# Tuning a minibinder against HydD

The starting design is an 87-residue minibinder that rests two helices against the bacterial hydrogenase expression/formation protease HydD.

Target sequence: MKTAIVGAGTVIYQDEGIGVYASKYIEENYTFMDDVTLVDGGVLGFQLMTYYQDYDKVIILDTITMDDEVGSIYNLPSEELLGLGSYKQTAHEVEIIEMLEICSLLERMADVNIVGIVPKDIVSVNIGLSDEMKEKFHSLIDAAVVELDKSGIKYTRNPETVMLDDIIERYANPQSEFKNGYQTSN

Starting design: SEENKRSKERYIEETFGRPIRRFEEAARGRPTERHVEQVKNIIEVAEWLLENTDFSEEARAILESYIERLRRLLEALERAVEEQRRQ

The two are predicted to dock like this:
Amino acid sequence: MKTAIVGAGTVIYQDEGIGVYASKYIEENYTFMDDVTLVDGGVLGFQLMTYYQDYDKVIILDTITMDDEVGSIYNLPSEELLGLGSYKQTAHEVEIIEMLEICSLLERMADVNIVGIVPKDIVSVNIGLSDEMKEKFHSLIDAAVVELDKSGIKYTRNPETVMLDDIIERYANPQSEFKNGYQTSN
Amino acid sequence: SEENKRSKERYIEETFGRPIRRFEEAARGRPTERHVEQVKNIIEVAEWLLENTDFSEEARAILESYIERLRRLLEALERAVEEQRRQ
């Protein structure tokens, strides 16, 4: 089973970057015995079609626009996402749903879930996360891992932990990463 | 190396490329003072990165072009918001 984990969103808008950080966190801290590809943000438009059509499972990590308490976590299968116009509040949310709609008409589409968190602040310009998103970050990771478990995907947790704050710093101050071959996706 | 060049260019496109489109769209509609503040802050982040990151000549030129677009956009947004106040 071929699986993609896609971190969506834009790191410059504070909480909107959480999906990117979550994807990177999983990439750094987990070792997969199955075919799992971690995709770092910016995979939008027709590139999403490639993932929906060429993979068996796609897990999208993102903020989610819902009328609910900040930090609430959702896991929505693609069936619930199709036709949800009111869900589509940001440009990347629109692209996610529109590509799902196109691919669903082709009858060869990955099993797709959005694992999302209700954000505190996606309008401030800052490469970082609100305190609320930092507090709920590991709950978001746990929700993604539950979806991996439901899909039968085998993994181990790496013995040394790369911390969220270290990951955020890679995006906020990238000079040291460029010395070691900066990577935004696998 | 070519990998490092693409990595630096990709970082710039992912961090700045999409935000510019949001504000170009706002300038065509009814922009707000929040849009003006956001563009000012994006310029500050971009200028900090230019000063504090050893970009290749190609990546530096791309980031400088984004900053120039953002400055022109800021002027357009400021005029549009000011015109709305007078109405």

The binder's Thr15, Phe16, Pro19, Phe23 and Ile42 gather around a target loop bearing Ile12 and Tyr13. Its second helix also meets target Val123 and Val125, while its Tyr11, Trp48 and Leu49 lie along the target stretch from Tyr171 to Phe178.

Every structure and effect here is a prediction, with no binding measurements involved. Each trial mutates the template, meaning the best binder so far.

## Trial 1

Q: What does Ser7Ile/Gln38Tyr do?

A: The predicted effect is strongly negative, and no reliable complex emerges. Binder Ser7 has no steady partner, but Gln38 hydrogen-bonds to the backbone of target Val123 and rests on Val125. A bulky tyrosine may be unable to copy that bond, though either mutation could be responsible.

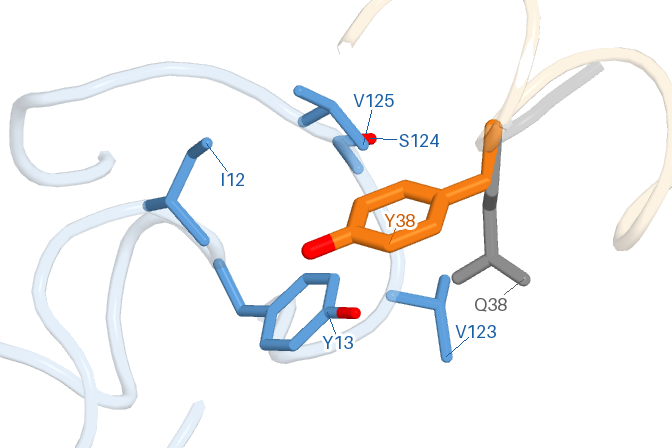
Gln38Tyr overlaid on the template's pose near target Tyr13, Val123 and Val125, with the old side chain gray, the new orange and target residues blue. Dashes in these pictures mark polar contacts in a single prediction; the text follows the consensus of the predictions, so the two can differ.

## Trial 2

Q: How does Tyr11Glu/Asn52Glu fare?

A: It is less likely to bind, by the model. Binder Tyr11 lies against target Tyr171, Pro174 and Phe178, whereas Glu11 meets target Leu105 in a different pose. Binder position 52 loses a faint contact with target Gln175. Removing the aromatic ring plausibly drives the shift, but the pair leaves this open.

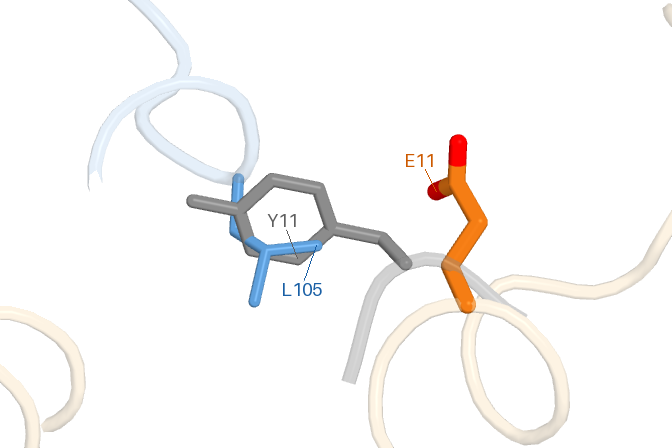
Tyr11Glu near target Leu105, with the old binder overlaid on the new pose.

## Trial 3

Q: What happens with Ile42Arg?

A: The model finds binding far less likely and cannot place the binder with confidence. Binder Ile42 nestles among target Ile12, Tyr13 and Val125, a largely nonpolar patch that probably cannot accommodate a long, charged side chain.

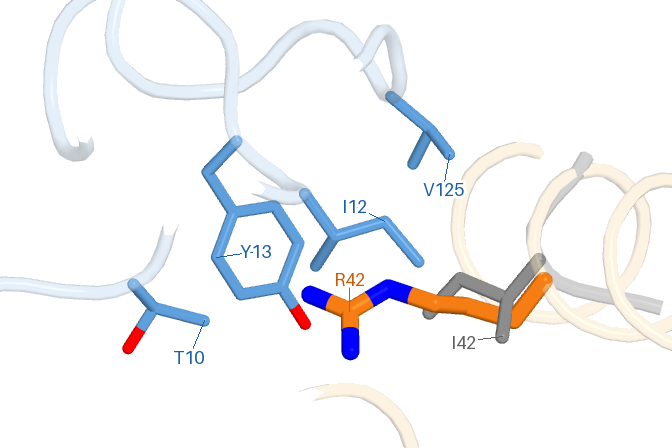
Ile42Arg on the template's pose, among target Ile12, Tyr13 and Val125.

## Trial 4

Q: What follows from Lys8Phe/Asp54Leu?

A: A large negative effect is predicted, with no dependable pose. In the template, binder Lys8 leans on target Phe178, and the backbone of binder Asp54 hydrogen-bonds to target Gln175. Leucine might reshape that binder loop, though its share of the loss is unknown.

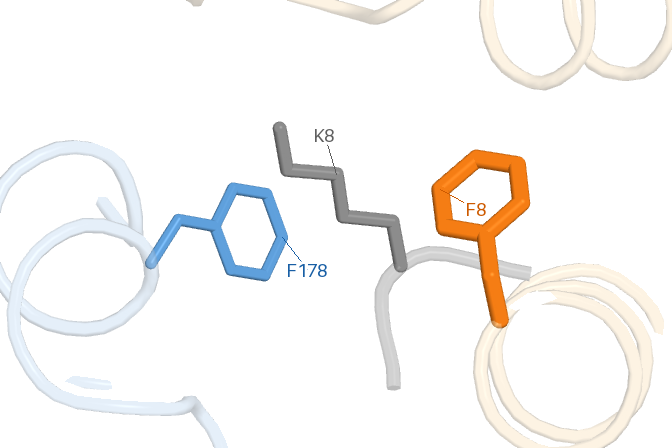
Lys8Phe on the template's pose, beside target Phe178.

## Trial 5

Q: What does Phe23Leu do?

A: It makes binding far less likely, by the model, and leaves the pose uncertain. Binder Phe23 sits against target Tyr13. The smaller leucine may give up contact that this particular template cannot spare.

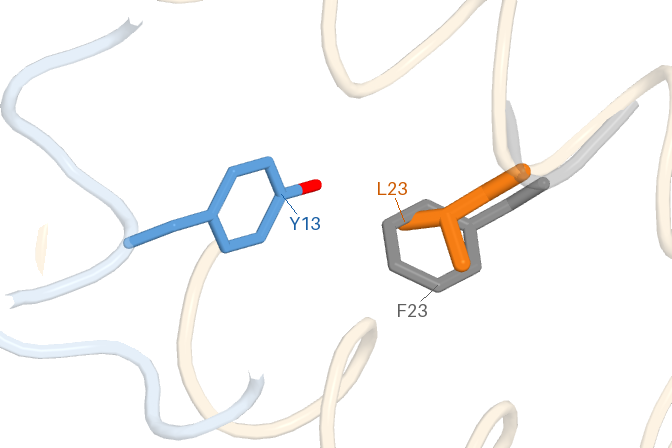
Phe23Leu on the template's pose, beside target Tyr13.

## Trial 6

Q: How about Arg10Met/Asn41His?

A: The predicted effect is sharply negative, with no trustworthy placement. Binder Arg10 only grazes target Asp40, while binder Asn41 rests on target Val125. Losing a positive charge near the aspartate, or pressing a ring against the valine, could each be costly.

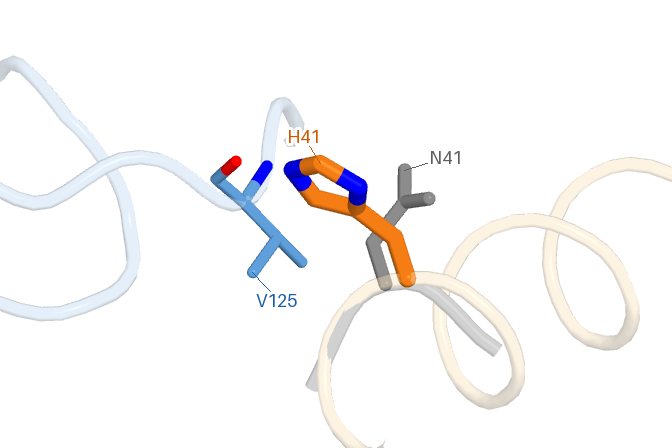
Asn41His on the template's pose, beside target Val125.

## Trial 7

Q: What comes of Asn41Trp/Val45Tyr?

A: By the model, this variant is much less likely to bind, and its pose is unresolved. Binder Asn41 contacts target Val125, and binder Val45 just reaches target Ile12, Val125 and Ile127. Two large aromatics one helical turn apart may overfill that space.

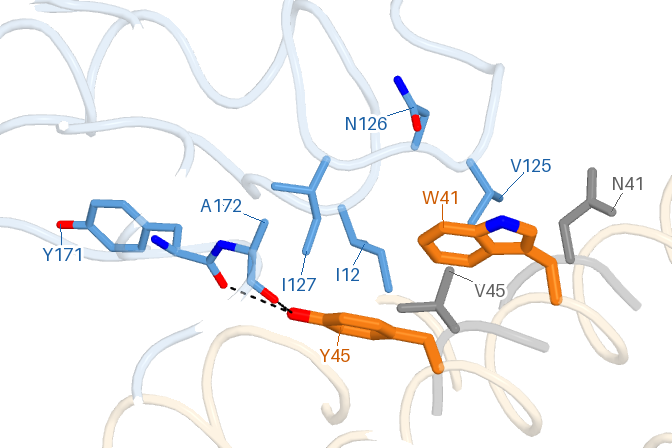
Asn41Trp/Val45Tyr with target Ile12, Val125, Ile127 and Tyr171.

## Trial 8

Q: How does Ser7Ile/Glu14Tyr fare?

A: Its predicted effect is strongly negative, without a convincing complex. Binder Glu14 sits near the like-charged target Asp40, so removing its charge might be expected to help. Tyrosine may be too bulky there, or the fault may lie with Ser7Ile, shared with trial 1.

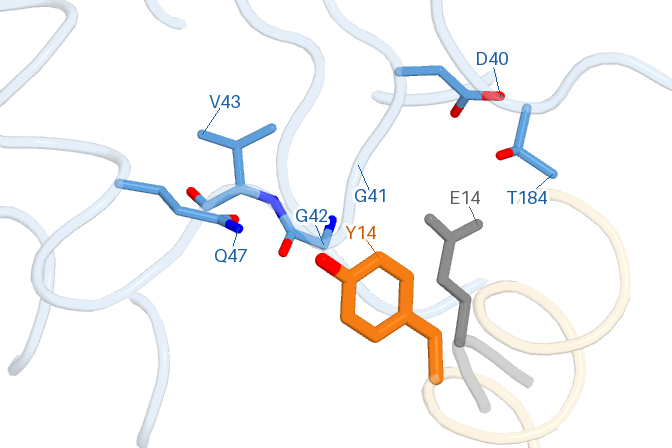
Glu14Tyr on the template's pose, near target Asp40, Gly41 and Gly42.

## Trial 9

Q: What happens with Pro19Trp/Arg22Lys?

A: Binding becomes far less likely in the model, which settles on no clear pose. Binder Pro19 fits against target Thr10, Ile12 and Tyr13, and binder Arg22 lies on Tyr13 while forming a salt bridge with target Glu16. Tryptophan may crowd the loop, and lysine keeps the charge but lacks arginine's flat tip.

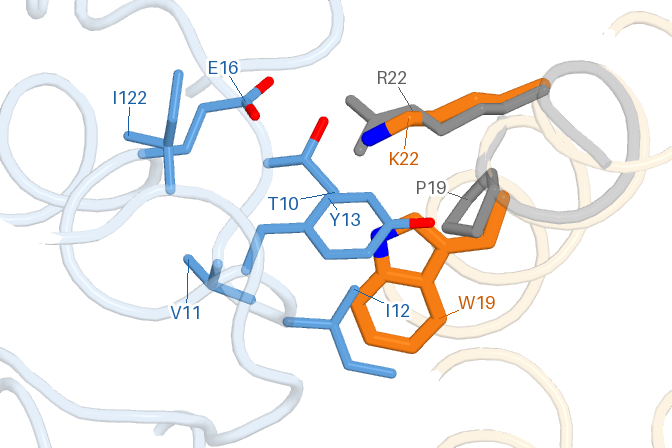
Pro19Trp/Arg22Lys on the template's pose, with target Thr10, Ile12, Tyr13 and Glu16.

## Trial 10

Q: What follows from Glu14Ile/Val45Ile?

A: The predicted effect is strongly positive, and both mutations enter the template. Binder Ile14 settles against target Gly41 and Gly42, and the like-charge pairing with target Asp40 is gone. Binder Ile45, one carbon larger than valine, turns a glancing contact with target Ile12 into real packing. Charge relief and a closer fit may both contribute.

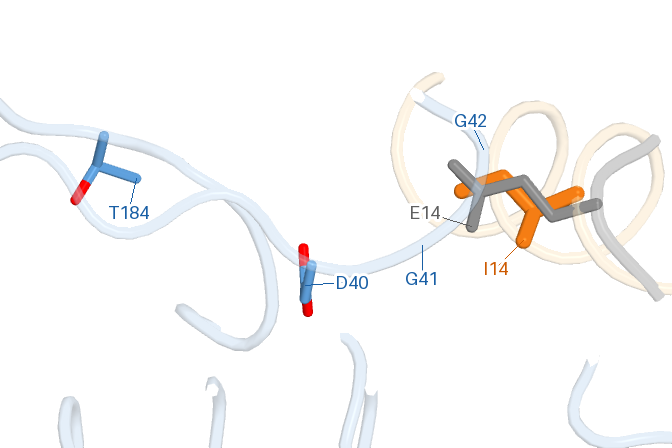
Glu14Ile with target Asp40, Gly41 and Gly42.

## Trial 11

Q: What does Phe23Leu do on this template?

A: The variant is more likely to bind, by the model, and becomes the template. Binder Leu23 only brushes target Tyr13, but other contacts appear: binder Tyr11 meets target Tyr182, binder Arg22 hydrogen-bonds to target Thr10, and binder Arg34 meets target Val123. The contrast with trial 5 suggests that, with Ile14 and Ile45 in place, the binder can spare the ring and adjust its fit.

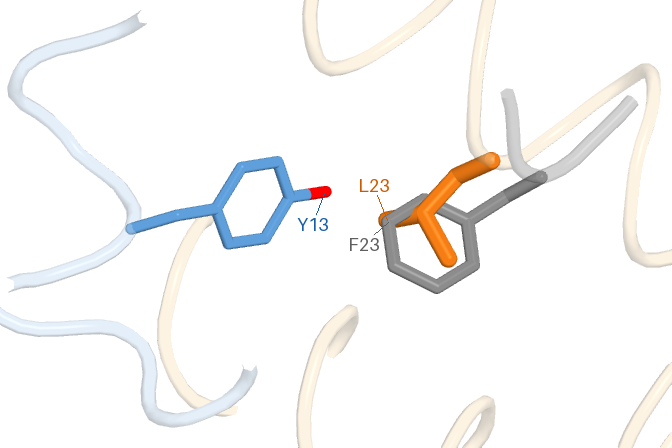
Phe23Leu beside target Tyr13.

## Trial 12

Q: How about Arg22Met/Leu23Tyr?

A: A large negative effect is predicted. Binder Met22 merely skims target Tyr13 and Ala91, giving up arginine's bonds to target Thr10 and Glu16. Binder Tyr23 gains packing and a hydrogen bond with Tyr13, while binder Ser7 loses its bond to the backbone of target Tyr182. The losses probably outweigh that gain, though neither mutation is tested alone.

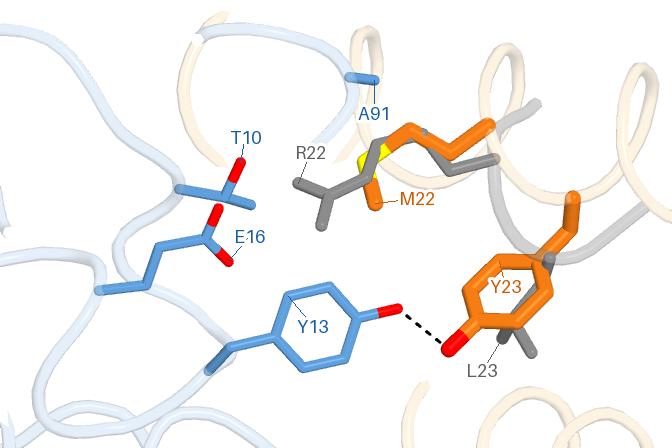
Arg22Met/Leu23Tyr with target Thr10, Tyr13, Glu16 and Ala91.

## Trial 13

Q: What comes of Arg34Glu?

A: The model rates it far less likely to bind. Binder Arg34 lies against target Val123, which the shorter glutamate scarcely reaches, and binder Ser7 and Tyr11 both lose hold of target Tyr182. Length may matter, but the contacts do not explain any role for the reversed charge.

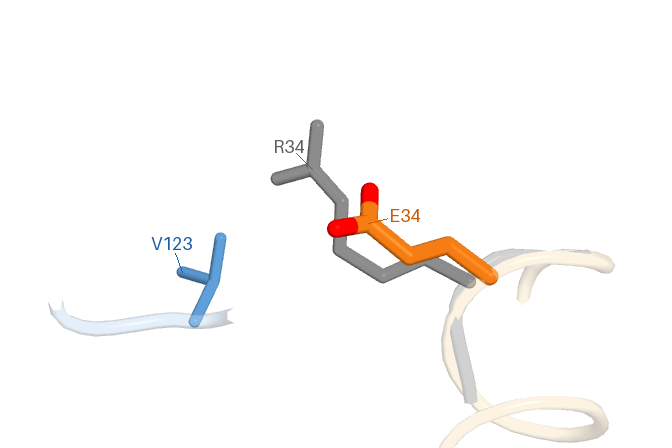
Arg34Glu beside target Val123.

## Trial 14

Q: How does Thr53Met fare?

A: The predicted effect is strongly negative. Binder Thr53 contacts target Pro174, and methionine extends this to Asn173 and Gln175. However, binder Trp48 loses its place on Asn173, which suggests that the longer side chain displaces a useful neighbour.

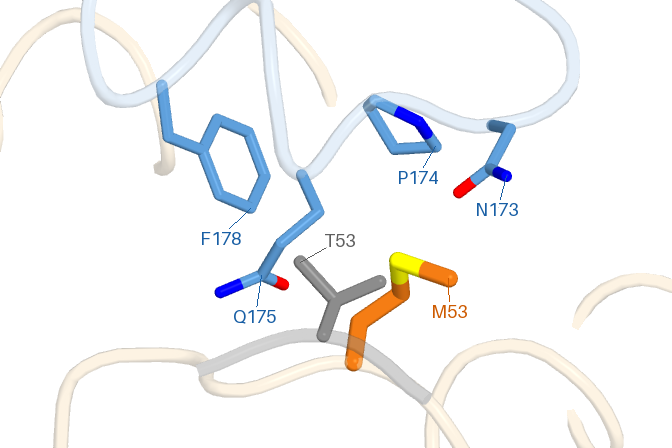
Thr53Met with target Asn173, Pro174 and Gln175.

## Trial 15

Q: What happens with Tyr11Asp?

A: Binding is far less likely, by the model, and no reliable pose remains. Binder Tyr11 hydrogen-bonds to the backbone of target Tyr171 and lies against that residue, Pro174 and Tyr182. A short acid probably cannot do either job, in line with the glutamate in trial 2.

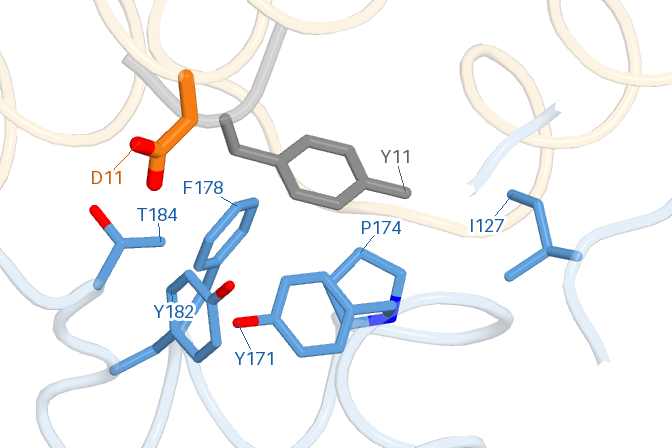
Tyr11Asp on the template's pose, near target Tyr171, Pro174 and Tyr182.

## Trial 16

Q: What does Gln38Leu do?

A: It has a large negative predicted effect, leaving the binder's placement uncertain. Binder Gln38 touches target Tyr13 and Val125 and hydrogen-bonds to the backbone of Val123. Leucine is similar in size but has no amide, so that bond seems important.

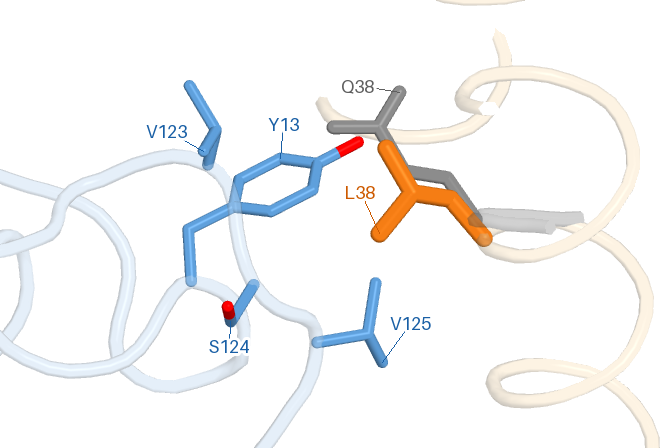
Gln38Leu on the template's pose, near target Tyr13, Val123 and Val125.

## Trial 17

Q: What follows from Lys8Trp/Ile42Trp?

A: The model makes binding much less likely and finds no convincing pose. Binder Lys8 has no steady partner in this template, whereas binder Ile42 fits against target Ile12 and Val125. Crowding at position 42 is the likelier cause, though it is not isolated.

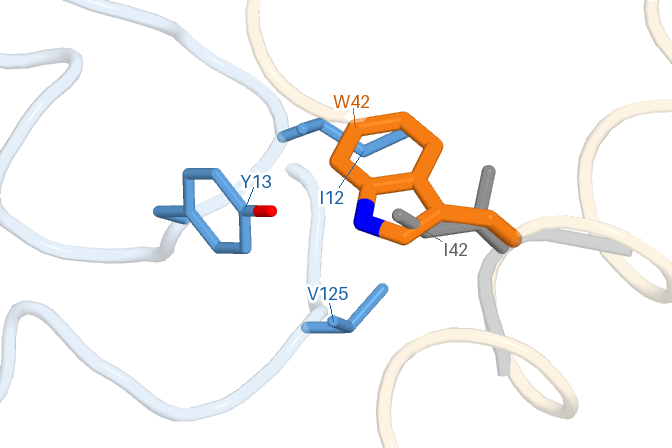
Ile42Trp on the template's pose, among target Ile12, Tyr13 and Val125.

## Trial 18

Q: How about Ile14Glu?

A: The predicted effect is sharply negative. Binder Ile14 rests on target Asp40 in this template, while glutamate only grazes target Thr10, Asp40, Gly42 and Val43. Binder Tyr11 also loses target Tyr182. This single reversal shows that position 14 matters by itself, probably through repulsion between the two acids and lost packing.

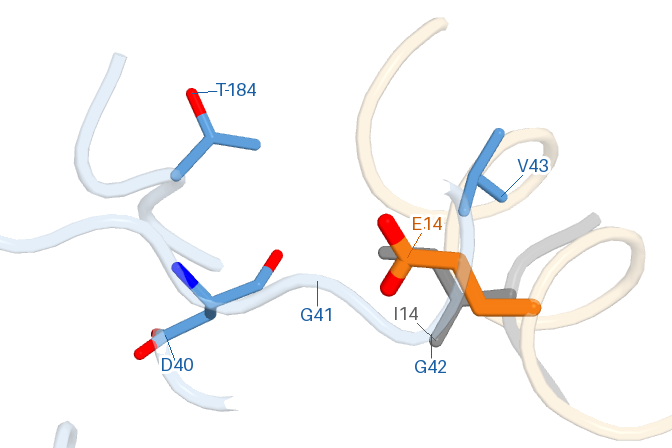
Ile14Glu with target Asp40, Gly42 and Val43.

## What HydD wants from a binder

The best design overall comes from trial 11 and carries Glu14Ile/Phe23Leu/Val45Ile. By the model, it has a confident interface and is far more likely to bind than the start.

Final design: SEENKRSKERYIEITFGRPIRRLEEAARGRPTERHVEQVKNIIEIAEWLLENTDFSEEARAILESYIERLRRLLEALERAVEEQRRQ

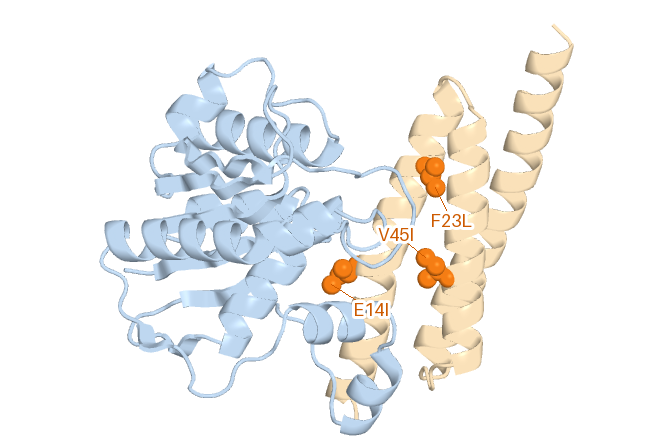
The whole final complex, with the target pale blue, the binder pale orange and side chains that differ from the start as orange spheres.

The predictions favor compact nonpolar side chains around target Ile12, supplied by binder Pro19, Ile42 and Ile45, and an uncharged isoleucine at binder position 14 beside target Asp40. They also favor tyrosine at binder position 11 and glutamine at 38, each combining packing with a hydrogen bond to the target backbone. Arginine appears to suit binder position 22, facing target Glu16, and position 34, against target Val123. Leucine at binder position 23 is favored only once Ile14 and Ile45 are present.

On the binder, the predictions argue against acids at 11, 14 and 34, arginine at 42, leucine at 38 and methionine at 53. Large aromatics at 19, 38, 41, 42 and 45 also look risky, although each appears only alongside another mutation.